The target is a glutaredoxin domain-containing protein from Bacillaceae, and the binder is a 114-residue nanobody.

Target sequence: MKKNYGVTVFTMPHCPACINLKKWLIKENITFTEKDIIKDLKAQKEFEDLSLKYTPTIFIENGEETHKFIGAPIKELEKILLSESSSK

Starting nanobody: QVQLVESGGGLVQAGGSLRLSCAASGSIAGAMYSGWYRQAPGKQRELVAAIYGNGGIDYADSVKGRFTLSRDNAKNTVYLQMNSLKPEDTAVYYCNVLLDGAYWGQGTQVTVSS

Predicted structure:
Amino acid sequence: MKKNYGVTVFTMPHCPACINLKKWLIKENITFTEKDIIKDLKAQKEFEDLSLKYTPTIFIENGEETHKFIGAPIKELEKILLSESSSK
Amino acid sequence: QVQLVESGGGLVQAGGSLRLSCAASGSIAGAMYSGWYRQAPGKQRELVAAIYGNGGIDYADSVKGRFTLSRDNAKNTVYLQMNSLKPEDTAVYYCNVLLDGAYWGQGTQVTVSS
């Protein structure tokens, strides 16, 4: 792998889509940072500063790109996180 | 667009009760989250109780069984019934609602004397 992705997920409790996204990330062994906007007020302020309106919101970034998704679009996430070029 | 006004705070002896109200200037029926935080002197603001859009409710462990959160959507008001109050419950209590953005009240002081 030539690039390391950082994965950040903004969540809240009692959010079925948040639960499903985290479950998928764990199943695929993808390391991520969870920012719970109810239990962590620094996360709530960040959520507001970024003008986010929905949970989950997922950011995927490396040194060159930043991808933002609202909800849990698993097929789109697979394309970025699981479809990286092999050892070529 | 939505203003939140807390009321019902005050001074009470340990073991007493208070009921906090958070009146919203507009509808909060569609809120993703409505609830209460508190901040004691020298401490970080912490979650006390939350009710979510799907009806789920969380309480901080320190208040579970003593505090009851409720919401009256017809009156656009969130309530916190606080029973068996302890000196450790002394704090400024803030109403917080997440709609098309986060809205905060100004806070109401609760002081529990031993």

The site includes the target's loop residues M12 to C15, I37 to K39 and K53 to T55, along with helical residues such as L41, Q44, F47 and E48. Numbering runs sequentially along each chain, without an antibody scheme. All structures are models, and every effect on binding is computed from them rather than measured. Each round mutates the incumbent, the best nanobody so far.

The first round tests D58Y in CDR2, where the aspartate hydrogen-bonds to target H14. The mutant is predicted to be a weaker binder than the starting design, which stays the incumbent. No reliable binding arrangement emerges, so the tyrosine's contacts cannot be read.

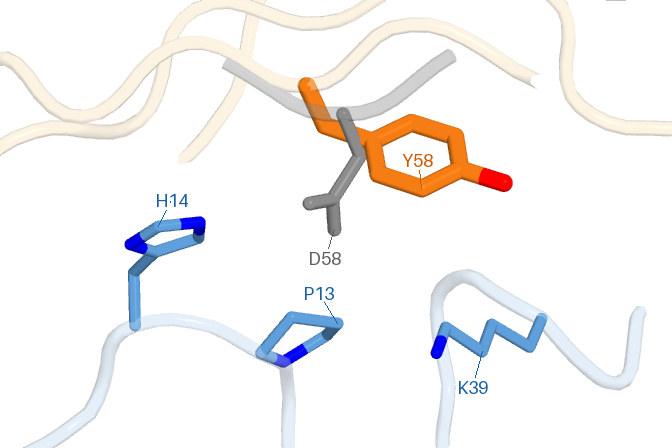
D58Y near target P13, H14 and K39, with the old side chain gray, the new one orange and target residues blue. These views use one predicted model apiece and draw its polar contacts as dashes; the discussion ignores those that don't recur across predictions.

Also in CDR2, Y52E replaces a ring that rests against target P13, H14 and I38. It improves predicted affinity and gives a new incumbent. The glutamate lies against target M12, H14 and I38, hydrogen-bonding to the H14 side chain and the backbone of H14 and C15. Binder M32 also gains contact with target K53, Y54 and T55. A carboxylate is a good acceptor for backbone NH groups, which may explain its fit at this loop.

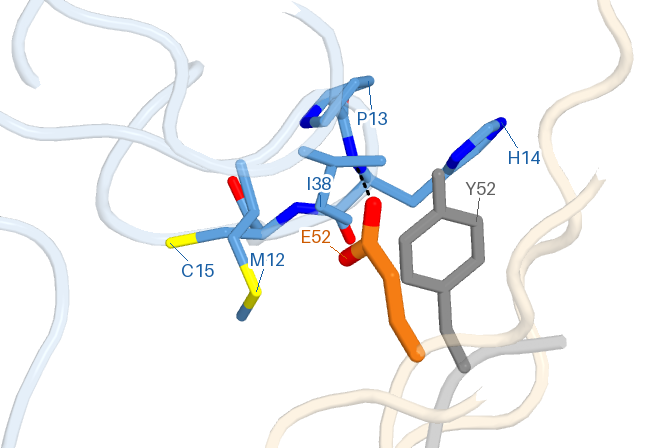
Y52E with target M12, P13, H14, C15 and I38.

N96S shortens a CDR3 residue that hydrogen-bonds to target Q44. Versus the incumbent, the mutant is expected to bind about equally well, and it is set aside. Serine finds no lasting partner, while binder M32 loses target T55 and binder Y33 loses target I37. The asparagine's bond apparently contributes little on balance.

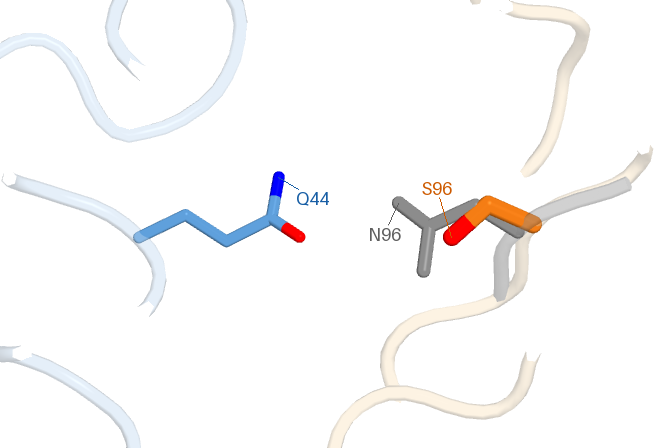
N96S beside target Q44.

In CDR1, Y33F removes the hydroxyl from a residue that contacts target I37, I38 and Q44 and hydrogen-bonds to Q44. The modelled complex is tighter than the incumbent's, so the mutation is kept. Phenylalanine retains the packing without the hydrogen bond, and the backbone of binder A102 gains a bond to target E48. Binder Y37 loses its bond to target Q44, binder E52 its bond to the target C15 backbone, and binder M32 its contact with target T55. Beside the isoleucines, a hydroxyl may cost more to strip of water than it repays.

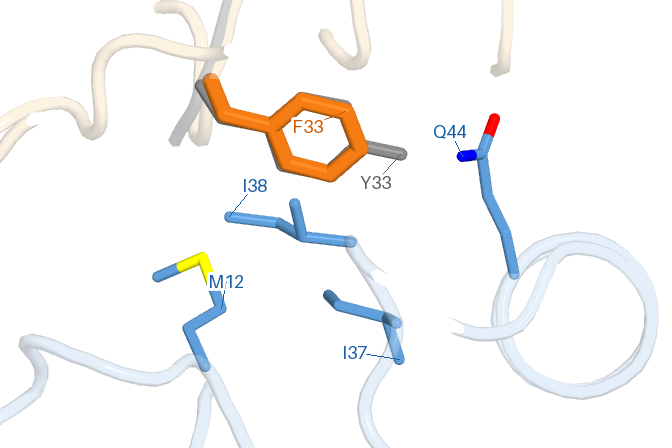
Y33F among target M12, I37, I38 and Q44.

The neighboring mutation M32L alters a side chain touching target M12, F47, K53 and Y54. The predicted effect is that binding gets neither stronger nor weaker, and methionine stays. Leucine holds only M12 and F47, but binder F33 now reaches target M12 and binder E52 regains the target C15 backbone. These gains may offset the branched chain's shorter reach.

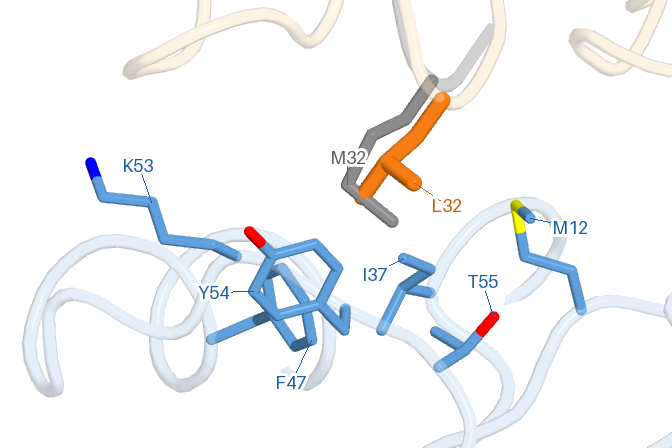
M32L with target M12, I37, F47, K53, Y54 and T55.

G56K adds a long, charged side chain where CDR2 only grazes target H14. Incorporating it is not expected to alter affinity, so the incumbent stands. Lysine does settle against H14, but ordering such a flexible chain may cancel the benefit.

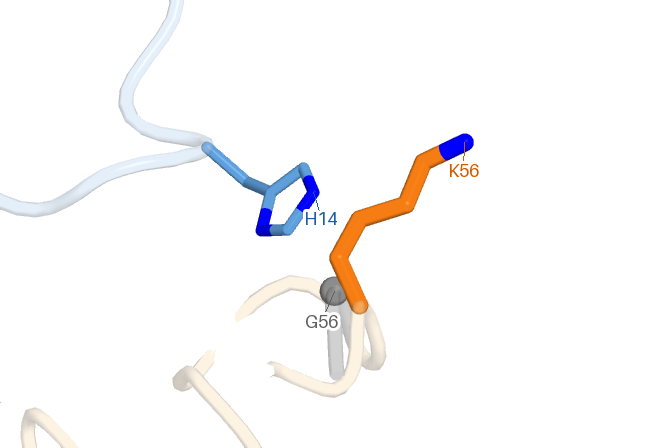
G56K beside target H14.

D100G removes a CDR3 carboxylate that makes only glancing contact with target K53. The mutant is predicted to be comparable to the incumbent and is not retained. The glycine backbone hydrogen-bonds to K53, an interaction that needs no side chain. The nearby opposite charges were probably contributing little.

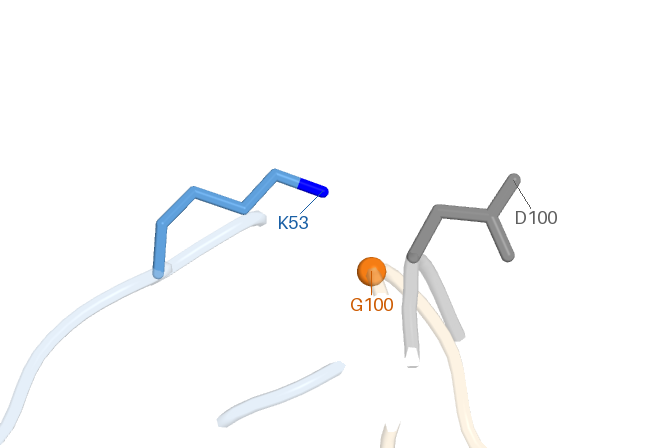
D100G beside target K53.

F33G deletes the CDR1 ring that lies against target I37, I38 and Q44. It leaves computed affinity roughly as it is, and phenylalanine remains. Glycine merely brushes I38, and binder E52 loses contact with that residue. Binder L98, however, trades target F47 for I37 and Q44. The leucine seems to cover some of the vacated surface, which could explain why so large a deletion is tolerated.

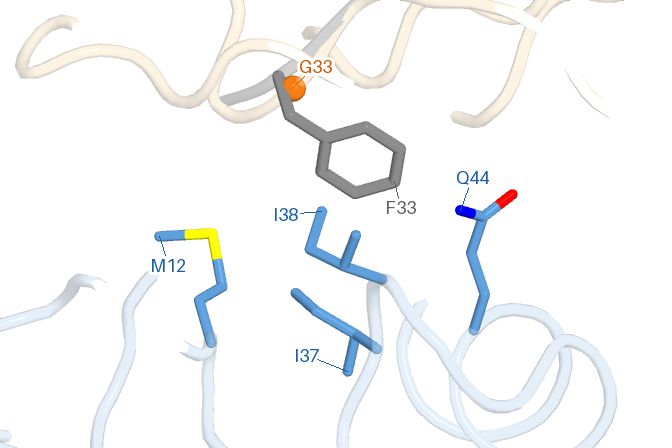
F33G with target M12, I37, I38 and Q44.

I57T puts a smaller, polar side chain at a CDR2 position that scarcely meets target H14. Versus the incumbent, the mutant binds about as well in the prediction, and isoleucine is retained. Threonine is just as peripheral, suggesting that this side chain has little to do with the interface.

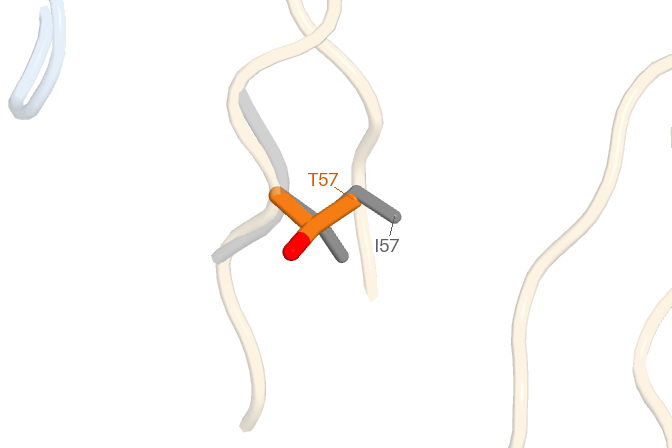
I57T, with no target residue near enough to be drawn.

D58Y is now tested in the incumbent carrying Y52E+Y33F, where the aspartate touches target P13 and hydrogen-bonds to H14. The modelled complex is likely no different in strength, and the mutation is dropped. Tyrosine lies against target P13, H14 and K39, apparently exchanging the hydrogen bond for packing of similar value. The contrast with the first round shows that a mutation's effect can depend on the rest of the binder.

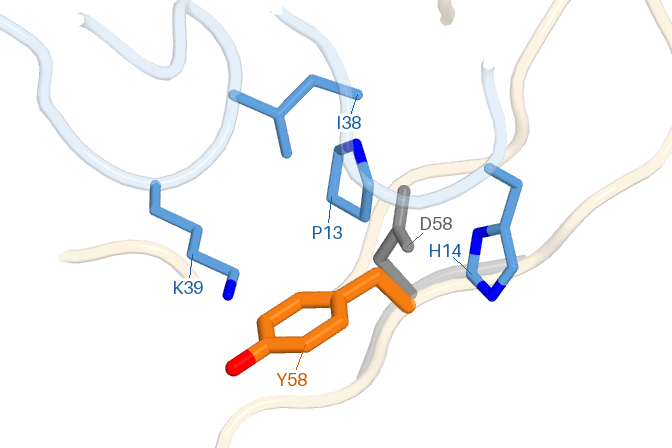
D58Y with target P13, H14, I38 and K39.

E52H replaces the CDR2 glutamate, which contacts target M12, H14 and I38 and hydrogen-bonds to both the side chain and backbone of H14. The predicted effect is that binding gets much weaker, so glutamate stays. Histidine touches the same residues, plus target P13, but forms neither hydrogen bond. Filling this space is evidently no substitute for satisfying its polar groups.

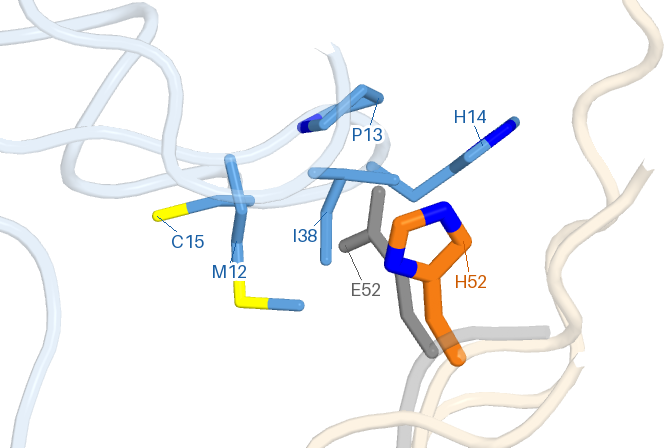
E52H among target M12, P13, H14, C15 and I38.

G101A adds a methyl group to CDR3 at a point of slight contact with target E48. Incorporating it should not alter predicted affinity, and the incumbent is unchanged. Alanine likewise only skims E48, probably burying too little to matter. Binder E52 recovers its bond to the target C15 backbone without an evident benefit.

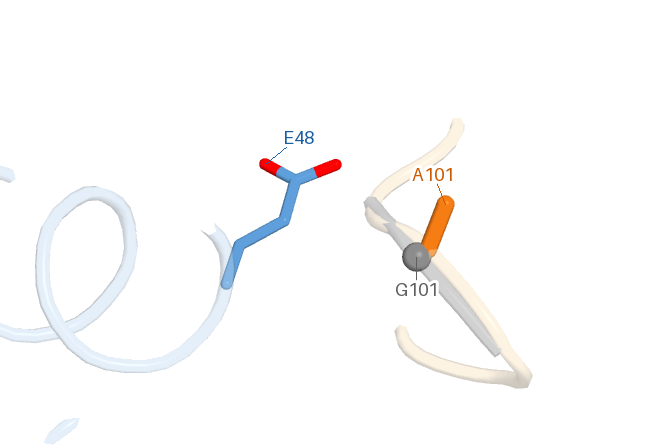
G101A beside target E48.

D58T changes the CDR2 aspartate that sits against target P13 and hydrogen-bonds to H14. The mutant is predicted to be a stronger binder and becomes the incumbent. Threonine preserves both interactions. Binder F33 gains target M12, framework L47 gains target K39, and binder E52 exchanges its bond to the target H14 side chain for one to the C15 backbone. A compact, neutral residue may suit this spot because it keeps the bond that tyrosine loses without placing another negative charge near binder E52.

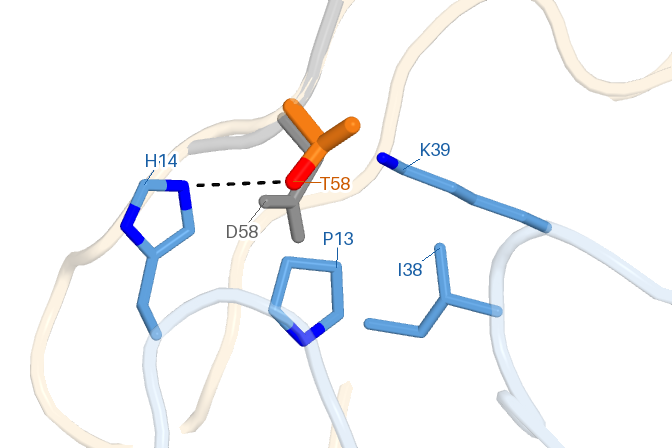
D58T with target P13, H14, I38 and K39.

E52R reverses the charge of the CDR2 residue that now contacts target M12, H14 and I38 and bonds to the backbone of H14 and C15. It sharply weakens predicted affinity and is rejected. Arginine retains the packing and a bond to the H14 backbone, but loses C15. That bond has come and gone in earlier rounds, so its loss is unlikely to be the whole cause. The tyrosine, histidine and arginine results together suggest that the loop prefers a negatively charged acceptor.

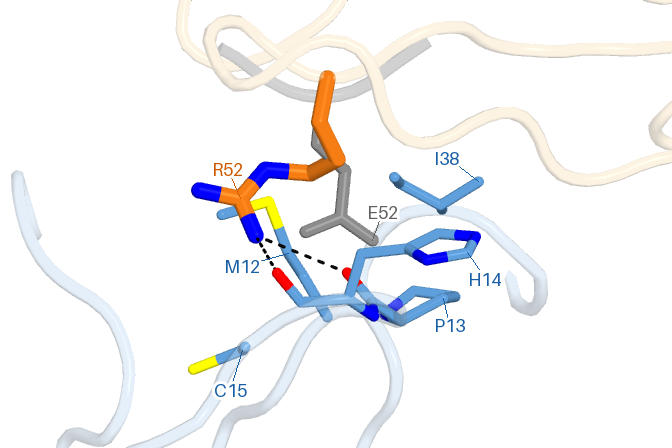
E52R among target M12, P13, H14, C15 and I38.

F33P substitutes proline for the CDR1 ring, which now touches target M12, I37, I38 and Q44. Versus the incumbent, the mutant is expected to bind far worse, and it is discarded. Proline makes no persistent contact, and the nanobody docks differently. Since glycine was tolerated, albeit before D58T, the missing ring is an unlikely sole explanation. Proline restricts the backbone and lacks an amide hydrogen, so it may distort this part of the binder.

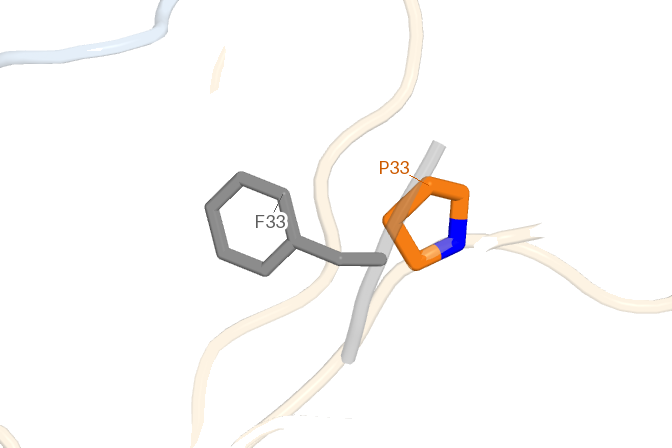
F33P, with the old binder superimposed on the new pose and no target residue near enough to be drawn.

L98I moves the branch point of a CDR3 side chain that leans on target F47. The modelled complex is likely about as tight as the incumbent's, and leucine is kept. Isoleucine contacts target Q44 instead, while binder F33 loses Q44 and binder M32 loses target K53. The packing seems to be redistributed with little net consequence.

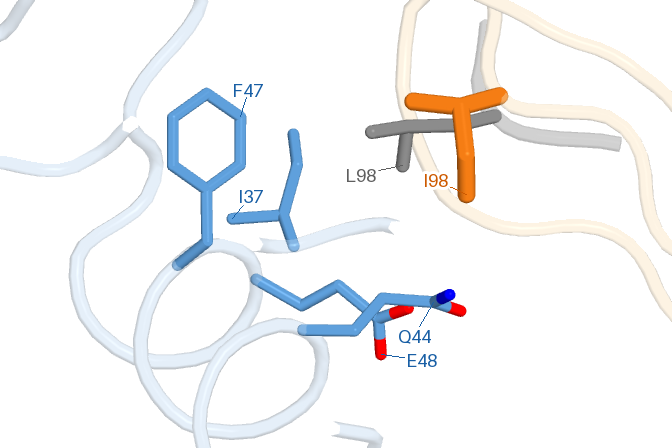
L98I with target I37, Q44, F47 and E48.

A102S adds a hydroxyl to a CDR3 residue whose backbone hydrogen-bonds to target E48. The computed effect is that binding gets neither stronger nor weaker, so alanine stays. Serine preserves the backbone bond and adds a bond to target Q44, which may be worth little more than the bonds to water it replaces.

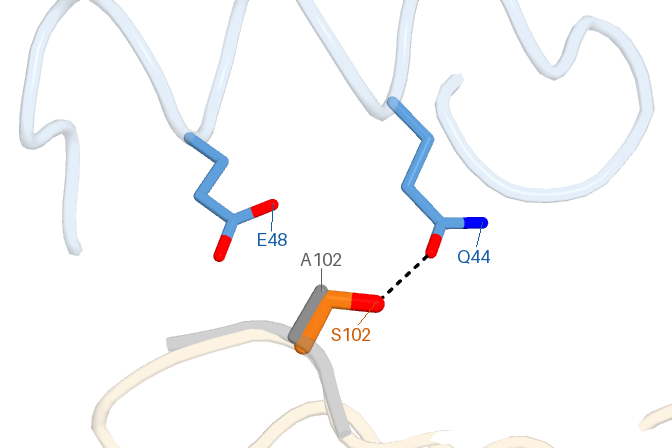
A102S beside target Q44 and E48.

The best design overall carries Y33F+Y52E+D58T. It is predicted to bind far better than the starting nanobody, and its interface is modelled with confidence.

Final nanobody: QVQLVESGGGLVQAGGSLRLSCAASGSIAGAMFSGWYRQAPGKQRELVAAIEGNGGITYADSVKGRFTLSRDNAKNTVYLQMNSLKPEDTAVYYCNVLLDGAYWGQGTQVTVSS

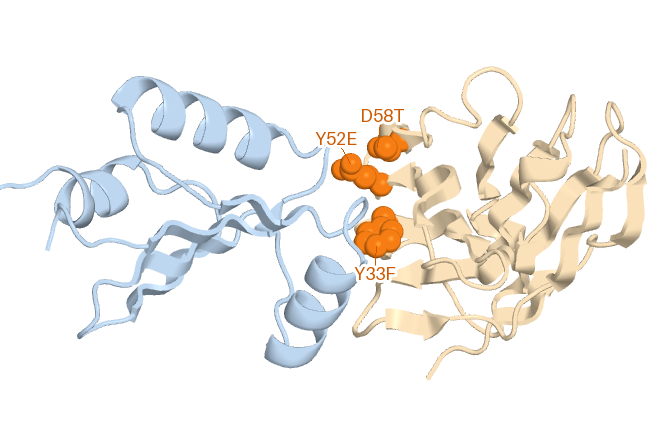
The final complex, with the target pale blue, the binder pale orange and the side chains that differ from the start as orange spheres.

The predictions favor a binder that meets the target's M12 to C15 loop with well-placed polar groups. Glutamate at binder position 52 is the clearest preference, bonding to the backbone of target H14 and C15. A small, neutral hydrogen-bonding residue, threonine, is favored at 58, beside target P13 and H14.

Around this polar center, the models favor nonpolar cover. Binder F33 lies over target M12, I37 and I38, although its ring appears partly replaceable, and binder M32 and L98 meet target F47. The framework contributes untested contacts, with binder Y37, R45 and W104 against target L41 and binder L47 against target I38 and K39.

The substitutions tried at binder positions 56, 57, 96 and 100 to 102 make little predicted difference, even when they add a hydrogen bond. The changes to avoid, according to the predictions, are histidine or arginine at 52 and proline at 33, while tyrosine at 58 offers no gain and can be harmful.